# Antibody Fv mutations against an Acidobacteriaceae N-acetyltransferase domain-containing protein

The target is an N-acetyltransferase domain-containing protein from Acidobacteriaceae: MMNNDPSQKLMGRFKIEREGQISYLAYEIDGHKSISLLHTKVAPALRSRGIATELAQMAFEYAKENHLKVEIICPFVYHFLNKHPEYKPLVRTSSAYNPAASTNSR

Starting Fv (heavy chain H: and light chain L:, each numbered sequentially; unprefixed residues are the target's): VH: QVQLQESGPGLVKPSQTLSLSCTVSGGSVSTSGVEWSWIRQYPGKGLEWIGYIFESEFTNYNPSLKSRITISQHTSENQFSLKLNSVTVADTAVYYCARRIYSDDFTAGFDIWGQGTMVTVSS VL: QSVLTQPPSASGSPGQSVTISCTGTSSDVEDFYGVSWYQHHPGKAPKLIISEDSNRQSGVPDRFSGSKSGNTASLTVSGLQAEDEAEYYCSSTTINNTQVFGGGTKLTVL

Co-folded model of the target and the binder:
């Protein structure tokens, strides 16, 4: 889906359908600049099959192909990134992170 | 077996910073997949989620409080903390720390809570 | 923003059943990690009783049950006992992965 207005936001979901059940990772694209990965829902019957990992992988590959910086909102996506450090260059280094546990510069 | 205990001052003056700690026992603050959370309850009112720290450095905060909150993990003390800046009487509440487990593809509710600590903001 | 609406109070006599509703003002209740329910006796910590709409937590009597239909979650307490007199809160996760609590329901056992 193409958005020619850089101020306009687009909402969507990466989806996997298996055995008639839909699992998804919700996202929001801000113009053509960044994608925010919001939350992951795996169909309860399909848990523990790696579907959440597949969804996160789809999201990072999409961001790479479309030159989007990734903003992580979903804790599972953060956990995924720690296990797949090859995607770290795609992640926006915004102040939304607090890796020092304190922002003493303020 | 995991237990949580809040500590900090019971009385804070307006405009000061409220600082609370939560001590984890029977487990580690470094446990993977845990949202170490702060929740408060106003006198005679309901519960309000403040925020969490996840896997030592990933934070998410209540948007209405975000500009005043810092939640931090203190691994060597097996603790996590809350700072709330510029308090007013409206911040008077019982403050709870709580655990929420966040696994690969689902999350439980807040299954372990501290006993709570009353904080009064008064001149 | 997402808002979870609960009745402010509910009551029943010992042995009766009471149902407490929790209704979202958006579709967030339908789409996320499910609704959790907490029992809160004054002076004690809240206690998780139901997670993921209907999963009763360990040590919670089977007279507590949860369900969800559309944008409304329900907690049913059957066989009411005096110790069930408490405040009950629902909670859910927003699209931005923040938590919201309902306003709470004070359950009185008559």
């Amino acid at each position: 889906m193409m958005n020619n207005d850089p101020s306009q936001k687009l909402m969507g979901r990466f989806k996997i359908e298996r055995e008639g059940q839909i699992s998804y990772l919700a996202y929001e694209i801000d113009g053509h600049k960044s994608i925010s990965l919001l939350h992951t829902k795996v169909a309860p019957a399909l848990r523990s099959r790696g579907i959440a990992t597949e969804l996160a992988q789809m999201a990072f590959e999409y961001a790479k192909e479309n030159h989007l910086k990734v903003e992580i909102i979903c804790p599972f996506v953060y956990h995924f990134l720690n296990k797949h450090p090859e995607y770290k260059p795609l992640v926006r280094t915004s102040s939304a992170y607090n890796p020092a546990a304190s922002t003493n510069s303020r | 077996q995991v237990q949580l205990q809040e500590s900090g001052p019971g009385l804070v003056k307006p405009s000061q910073t409220l600082s609370l700690s939560c001590t984890v026992s029977g487990g580690s603050v470094s446990t993977s997949g845990v949202e170490w959370s702060w929740i408060r309850q106003y006198p005679g009112k309901g519960l309000e989620w403040i925020g969490y720290i996840f896997e030592s450095e990933f934070t998410n905060y209540n948007p209405s409080l975000k500009s005043r909150i810092t939640i931090s993990q203190h691994t060597s003390e097996n603790q996590f903390s809350l700072k709330l800046n510029s308090v007013t009487v409206a911040d008077t509440a019982v403050y709870y720390c709580a655990r929420r487990i966040y696994s690969d593809d689902f999350t439980a509710g807040f299954d372990i809570w501290g006993q709570g600590t009353m904080v009064t903001v008064s001149s | 923003q997402s808002v979870l609406t609960q009745p402010p109070s509910a009551s029943g006599s010992p042995g009766q059943s009471v149902t407490i509703s929790c209704t979202g003002t958006s579709s967030d209740v339908e789409d996320f990690y499910g609704v959790s329910w907490y029992q809160h006796h004054p002076g004690k910590a809240p206690k998780l009783i139901i997670s993921e709409d209907s999963n009763r937590q360990s040590g919670v009597p089977d007279r507590f049950s949860g369900s969800k239909s559309g944008n409304t979650a329900s907690l049913t307490v059957s066989g009411l006992q005096a110790e069930d007199e408490a405040e009950y809160y629902c909670s859910s996760t927003t699209i931005n992965n923040t938590q919201v609590f309902g306003g709470g329901t004070k359950l009185t056992v008559l």

All structures and mutation effects here are computed predictions, not measurements.

## Round 1

L:Tyr33→Phe + L:Asn96→Tyr + L:Asn97→Glu strengthened predicted binding over the starting design and became the reference. In CDR-L3, L:Asn96 had only grazed the target, whereas tyrosine packed against Leu38 and hydrogen-bonded to Glu28. L:Glu97 kept the asparagine's Pro75 contact, adding Ile73 and a hydrogen bond to His39. In CDR-L1, L:Phe33 lost the hydroxyl and its bond to the Thr40 backbone, settling against His39 as the pose shifted. The longer CDR-L3 side chains plausibly outweighed that loss.

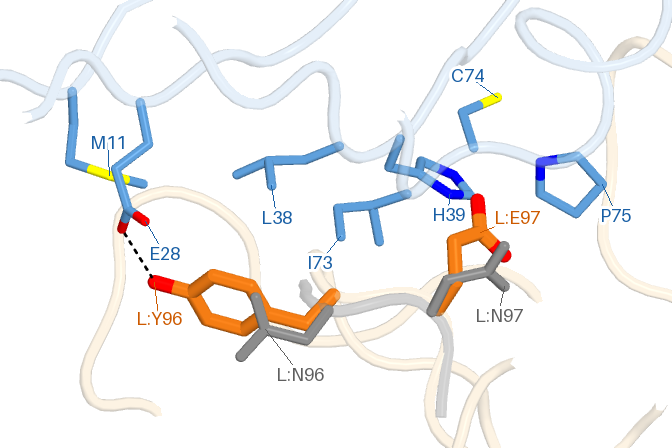
L:Asn96→Tyr and L:Asn97→Glu near Glu28, Leu38 and His39, with old side chains gray, new ones orange and target residues blue. Only one of the repeated predictions is pictured each time, with dashes for its possible hydrogen bonds; some don't hold up in repeat predictions, and the text doesn't count them.

## Round 2

With H:Phe58→Tyr + H:Tyr102→Trp + L:Glu52→Leu, predicted affinity was lower. H:Phe58, in CDR-H2, had rested on Ile72, Ile73, Cys74, Pro75 and Tyr78. In a shifted pose, tyrosine hydrogen-bonded to the backbone of both isoleucines but packed only against Ile73 and Tyr78. H:Trp102, in CDR-H3, still covered Pro75 and Phe76, while L:Leu52 reduced a salt bridge with Arg47 to simple contact. Lost packing or lost charge pairing could be responsible.

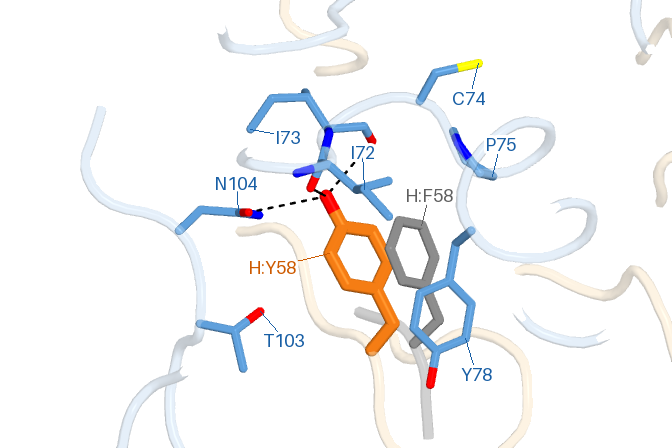
H:Phe58→Tyr beside Ile72, Ile73 and Tyr78.

## Round 3

The modelled interface deteriorated with H:Asp105→Met + H:Phe106→Gln + L:Ile95→Tyr. H:Met105 traded Arg47 for Thr40, Ala52 and Phe76, and H:Gln106 stayed against Arg47. L:Tyr95 added Met11 and His39 to the isoleucine's contacts, bonding to His39 through backbone, but L:Glu97 lost its own hydrogen bond there. Broader contact perhaps failed to repay that bond and the removal of an acid and an aromatic ring beside Arg47.

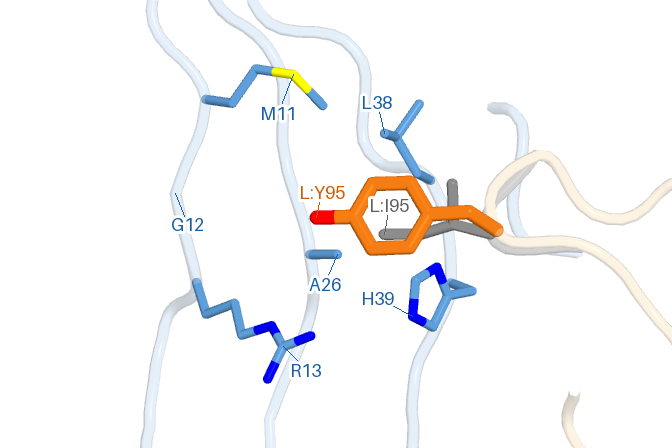
L:Ile95→Tyr among Met11, Ala26, Leu38 and His39.

## Round 4

H:Phe58→Leu + H:Tyr102→Asp + L:Phe33→Ser gave much weaker predicted binding. The variant could not be placed reliably, so its contacts are unknown. Three rings disappeared together: two flanking Pro75 and one against His39. Aspartate would probably be a poor partner for the nonpolar Pro75 and Phe76.

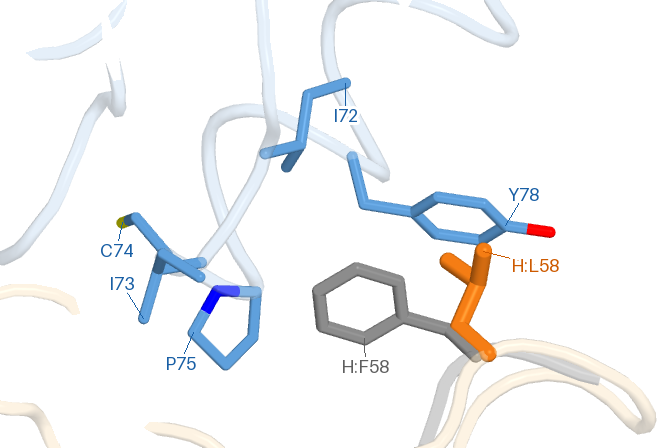
H:Phe58→Leu near Ile73, Pro75 and Tyr78, with the variant overlaid on the reference pose.

## Round 5

H:Phe58→Leu + L:Asn55→Thr + L:Tyr96→Gly was expected to be a weaker binder. Leucine kept Pro75 and Tyr78 and reached Tyr97, but let go of Ile72 through Cys74. L:Gly96, lacking a side chain, gave up Leu38 and the Glu28 hydrogen bond. Neither residue at L:55 steadily touched the target, which makes the two lost rings the likelier causes.

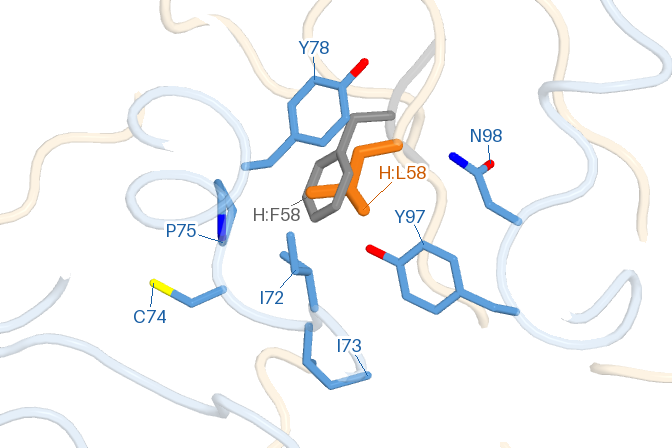
H:Phe58→Leu beside Pro75, Tyr78 and Tyr97.

## Round 6

Predicted affinity was far lower for H:Phe58→Trp + H:Tyr102→Ser + L:Thr94→Met. Tryptophan preserved the phenylalanine's contacts, and L:94 had hardly touched the target anyway. H:Ser102, however, lost Phe76 and only brushed Pro75. The pose also shifted, and L:Ile95 left Ala26. The main suspect is serine, too small and polar to cover that hydrophobic patch.

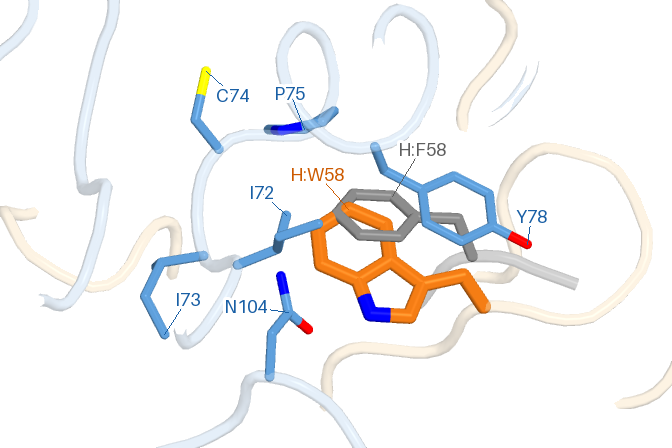
H:Phe58→Trp against the Ile72 to Pro75 stretch and Tyr78.

## Round 7

H:Phe58→Leu + L:Phe33→Leu + L:Gly34→Ser left predicted binding essentially unchanged, and the reference stayed. H:Leu58 held just Pro75 and Tyr78, L:Leu33 took over the His39 contact, and L:Ser34 made no lasting contact. L:Ile95 lost Leu38. Leucine thus seems tolerable at H:58, suggesting that its companion mutations did much of the damage in rounds 4 and 5.

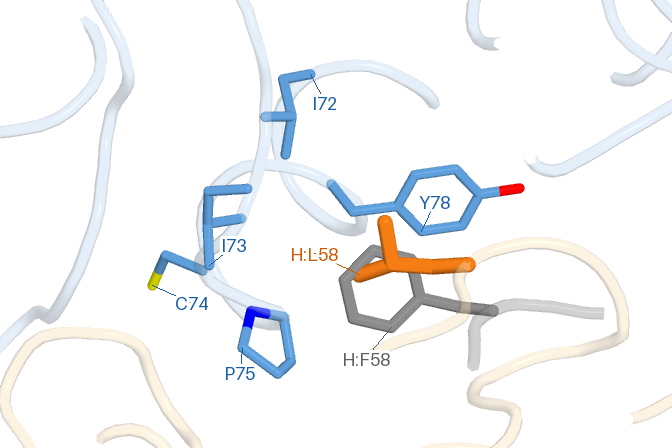
H:Phe58→Leu next to Pro75 and Tyr78.

## Round 8

H:Glu57→Arg + H:Tyr102→Phe + L:Thr94→Ile was predicted to diminish binding sharply. No dependable pose emerged. H:Glu57 had only skimmed Tyr78 and L:Thr94 had only skimmed His39, while H:Phe102 lacked nothing but a hydroxyl. The charge reversal may have mattered, but the old contacts do not explain so large a drop.

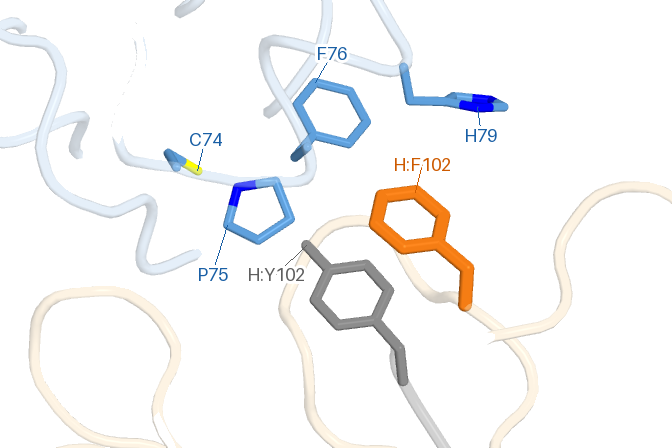
H:Tyr102→Phe near Pro75, Phe76 and His79.

## Round 9

The modelled interface deteriorated severely with H:Phe58→Ile + H:Asp104→Ser + H:Asp105→Gly. Isoleucine retained only Tyr78; unlike leucine, it missed Pro75, possibly because it branches closer to the backbone. H:Ser104 touched the target as lightly as the aspartate had, and H:Gly105 gave up the packing against Val42 and Arg47. Both CDR-H2 and CDR-H3 therefore covered less surface.

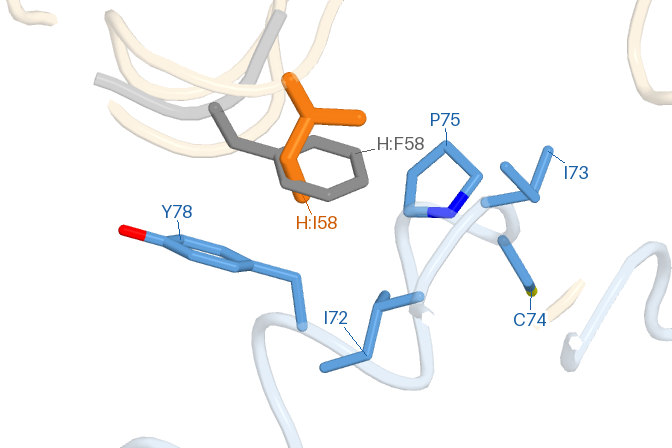
H:Phe58→Ile near Ile73, Pro75 and Tyr78.

## Round 10

For H:Phe54→Glu + H:Tyr102→Met + L:Thr94→Ser, predicted binding was far weaker. The complex had no trustworthy pose. H:Phe54 had lain against Pro75 and Tyr78, where a carboxylate would likely be costly to bury. Flexible methionine might also cover Pro75 and Phe76 less well than a flat ring. L:Thr94 had little contact to lose.

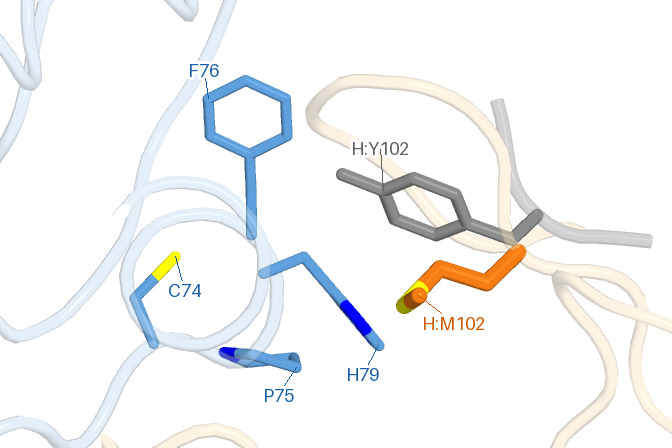
H:Tyr102→Met near Pro75 and Phe76.

## Round 11

H:Phe58→Lys + L:Glu30→Asp + L:Glu97→Ala lowered predicted affinity. The Fv docked differently, with lysine away from the hydrophobic patch, hydrogen-bonded to Ser36 and paired with Glu71, yet close to the like-charged Arg92. L:Ala97 touched Met11 instead of His39, Ile73 and Pro75. L:30 had no stable contact before or after. Losing two anchors around Pro75 probably drove the rearrangement.

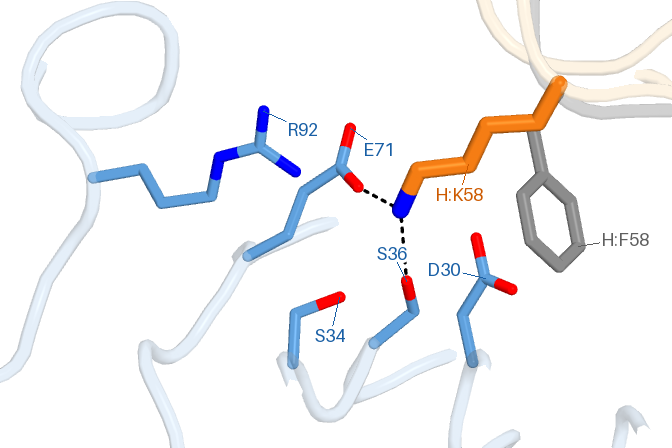
H:Phe58→Lys near Ser36, Glu71 and Arg92, with the old binder overlaid on the new pose.

## Round 12

H:Phe58→Tyr + H:Tyr102→Phe + L:Val29→Glu came out as a weaker predicted binder. H:Tyr58 again hydrogen-bonded to the Ile72 and Ile73 backbone while losing Cys74 and Pro75, so its hydroxyl may draw the ring off the proline. H:Phe102 kept Pro75 and Phe76, suggesting it was not the sole cause of the drop in round 8. L:Glu29, like the valine, had no consistent target contact, though an effect on its own loop is possible.

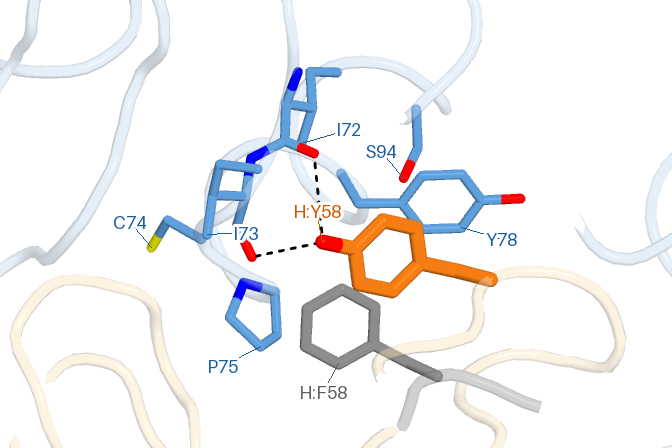
H:Phe58→Tyr alongside Ile72, Ile73, Pro75 and Tyr78.

## Round 13

H:Gly33→Leu + H:Tyr52→Arg + H:Asp104→Thr was predicted to boost binding and became the new reference. H:Asp104 had only grazed Thr40, Ala52 and Phe76. Threonine packed against these and Val42, and its backbone hydrogen-bonded to that of Val42. An uncharged, methyl-bearing residue plausibly suits this largely nonpolar site better. H:Leu33 gave CDR-H1 a contact with His79, whereas H:52 remained marginal. The pose shifted, and L:Glu97 packed less against His39.

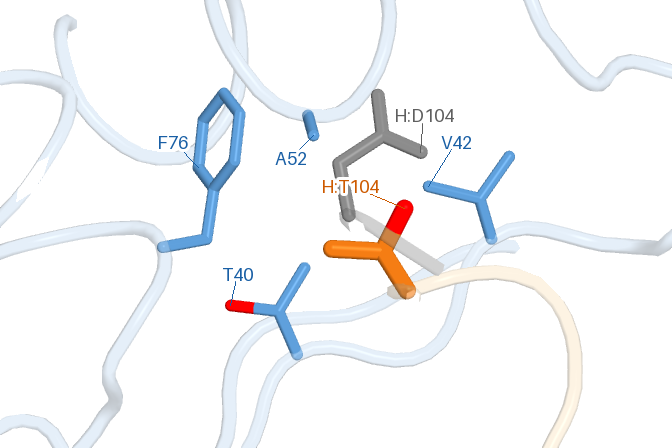
H:Asp104→Thr among Thr40, Val42, Ala52 and Phe76.

## Round 14

Predicted affinity fell steeply with H:Glu55→Gln + H:Phe58→Glu + H:Asn60→Trp. No convincing pose was found. H:Glu55 had hydrogen-bonded to His79, which glutamine could in principle still do. More suspect are the charge placed on the hydrophobic footprint of H:Phe58 and the bulky tryptophan, which might crowd Ile73 where asparagine had just brushed it.

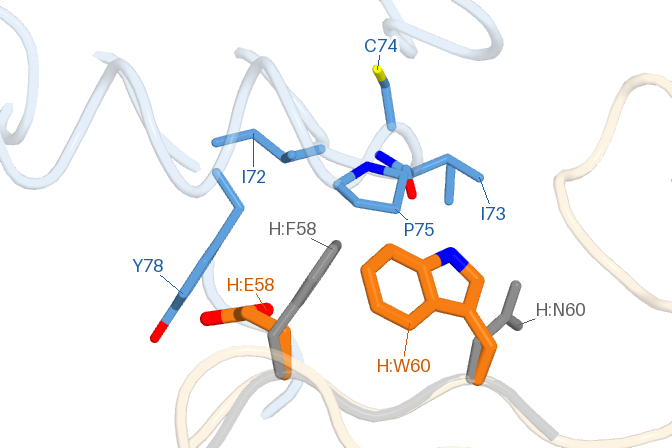
H:Phe58→Glu and H:Asn60→Trp near Ile73, Pro75 and Tyr78, with the variant overlaid on the reference pose.

## Round 15

The modelled interface improved with H:Ser32→Glu + H:Arg52→Tyr + L:Glu30→Asp, and all three were carried forward. H:Ser32 had scarcely reached His79; the longer glutamate packed against it and formed a salt bridge with Lys83 on the same helix. That pairing is the likeliest source of the gain. The restored H:Tyr52 stayed marginal, and the shorter L:Asp30 lost a salt bridge that the glutamate had made with Arg13 in the reference.

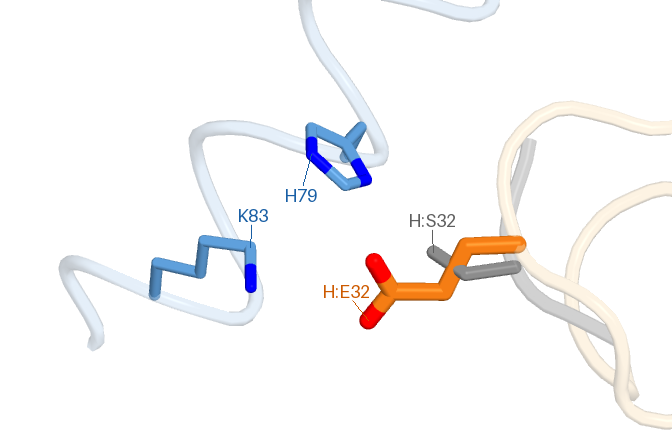
H:Ser32→Glu beside His79 and Lys83.

## Round 16

H:Glu32→Phe + H:Glu55→His + L:Phe32→Trp weakened predicted binding. H:Phe32 still touched His79 but could not form the Lys83 salt bridge. H:His55 kept Tyr78 and lost His79, hydrogen bond included. H:Leu33 also left His79, and H:Thr104 left Ala52. L:Trp32 did not maintain even the phenylalanine's faint contacts. This end of the helix appears to prefer acidic partners.

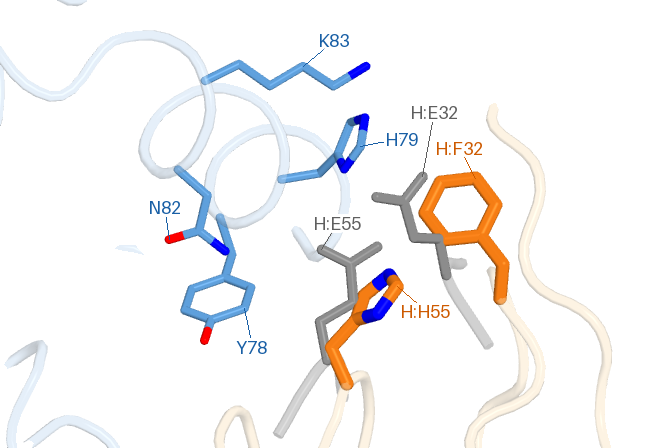
H:Glu32→Phe and H:Glu55→His near Tyr78, His79 and Lys83.

## What the target wants

The best design overall came from round 15, with much stronger predicted binding than the start. It carried H:Ser32→Glu + H:Gly33→Leu + H:Asp104→Thr + L:Glu30→Asp + L:Tyr33→Phe + L:Asn96→Tyr + L:Asn97→Glu.

Final sequence: VH: QVQLQESGPGLVKPSQTLSLSCTVSGGSVSTELVEWSWIRQYPGKGLEWIGYIFESEFTNYNPSLKSRITISQHTSENQFSLKLNSVTVADTAVYYCARRIYSTDFTAGFDIWGQGTMVTVSS VL: QSVLTQPPSASGSPGQSVTISCTGTSSDVDDFFGVSWYQHHPGKAPKLIISEDSNRQSGVPDRFSGSKSGNTASLTVSGLQAEDEAEYYCSSTTIYETQVFGGGTKLTVL

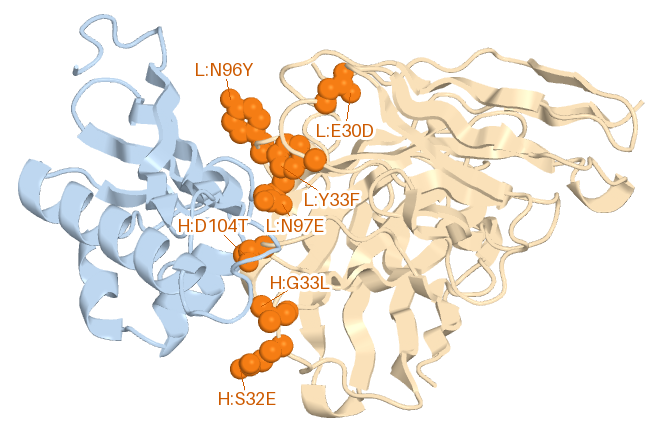
The whole final complex, with the target pale blue, the binder pale orange and side chains that differ from the start as orange spheres.

Mutations always came in groups, so individual preferences are inferences. The predictions favor hydrophobic cover around Pro75, Phe76 and Tyr78, supplied by H:Phe54, H:Phe58 and H:Tyr102, with leucine tolerated at H:58. Next to Val42 and Ala52, they favor a small, partly nonpolar H:Thr104, with H:Asp105 kept by Arg47.

Around that core, they favor glutamates at H:32 and H:55 facing Lys83 and His79, with H:Leu33 alongside. On the light chain, L:Tyr96 spans Glu28 and Leu38, L:Ile95 covers Ala26 and Leu38, and His39 takes a hydrogen bond from L:Glu97 and packing from phenylalanine or leucine at L:33.

They disfavor charge at H:54, H:58 or H:102, small residues at H:102, H:105 or L:96, and hydrogen bonds gained at the expense of Pro75 packing.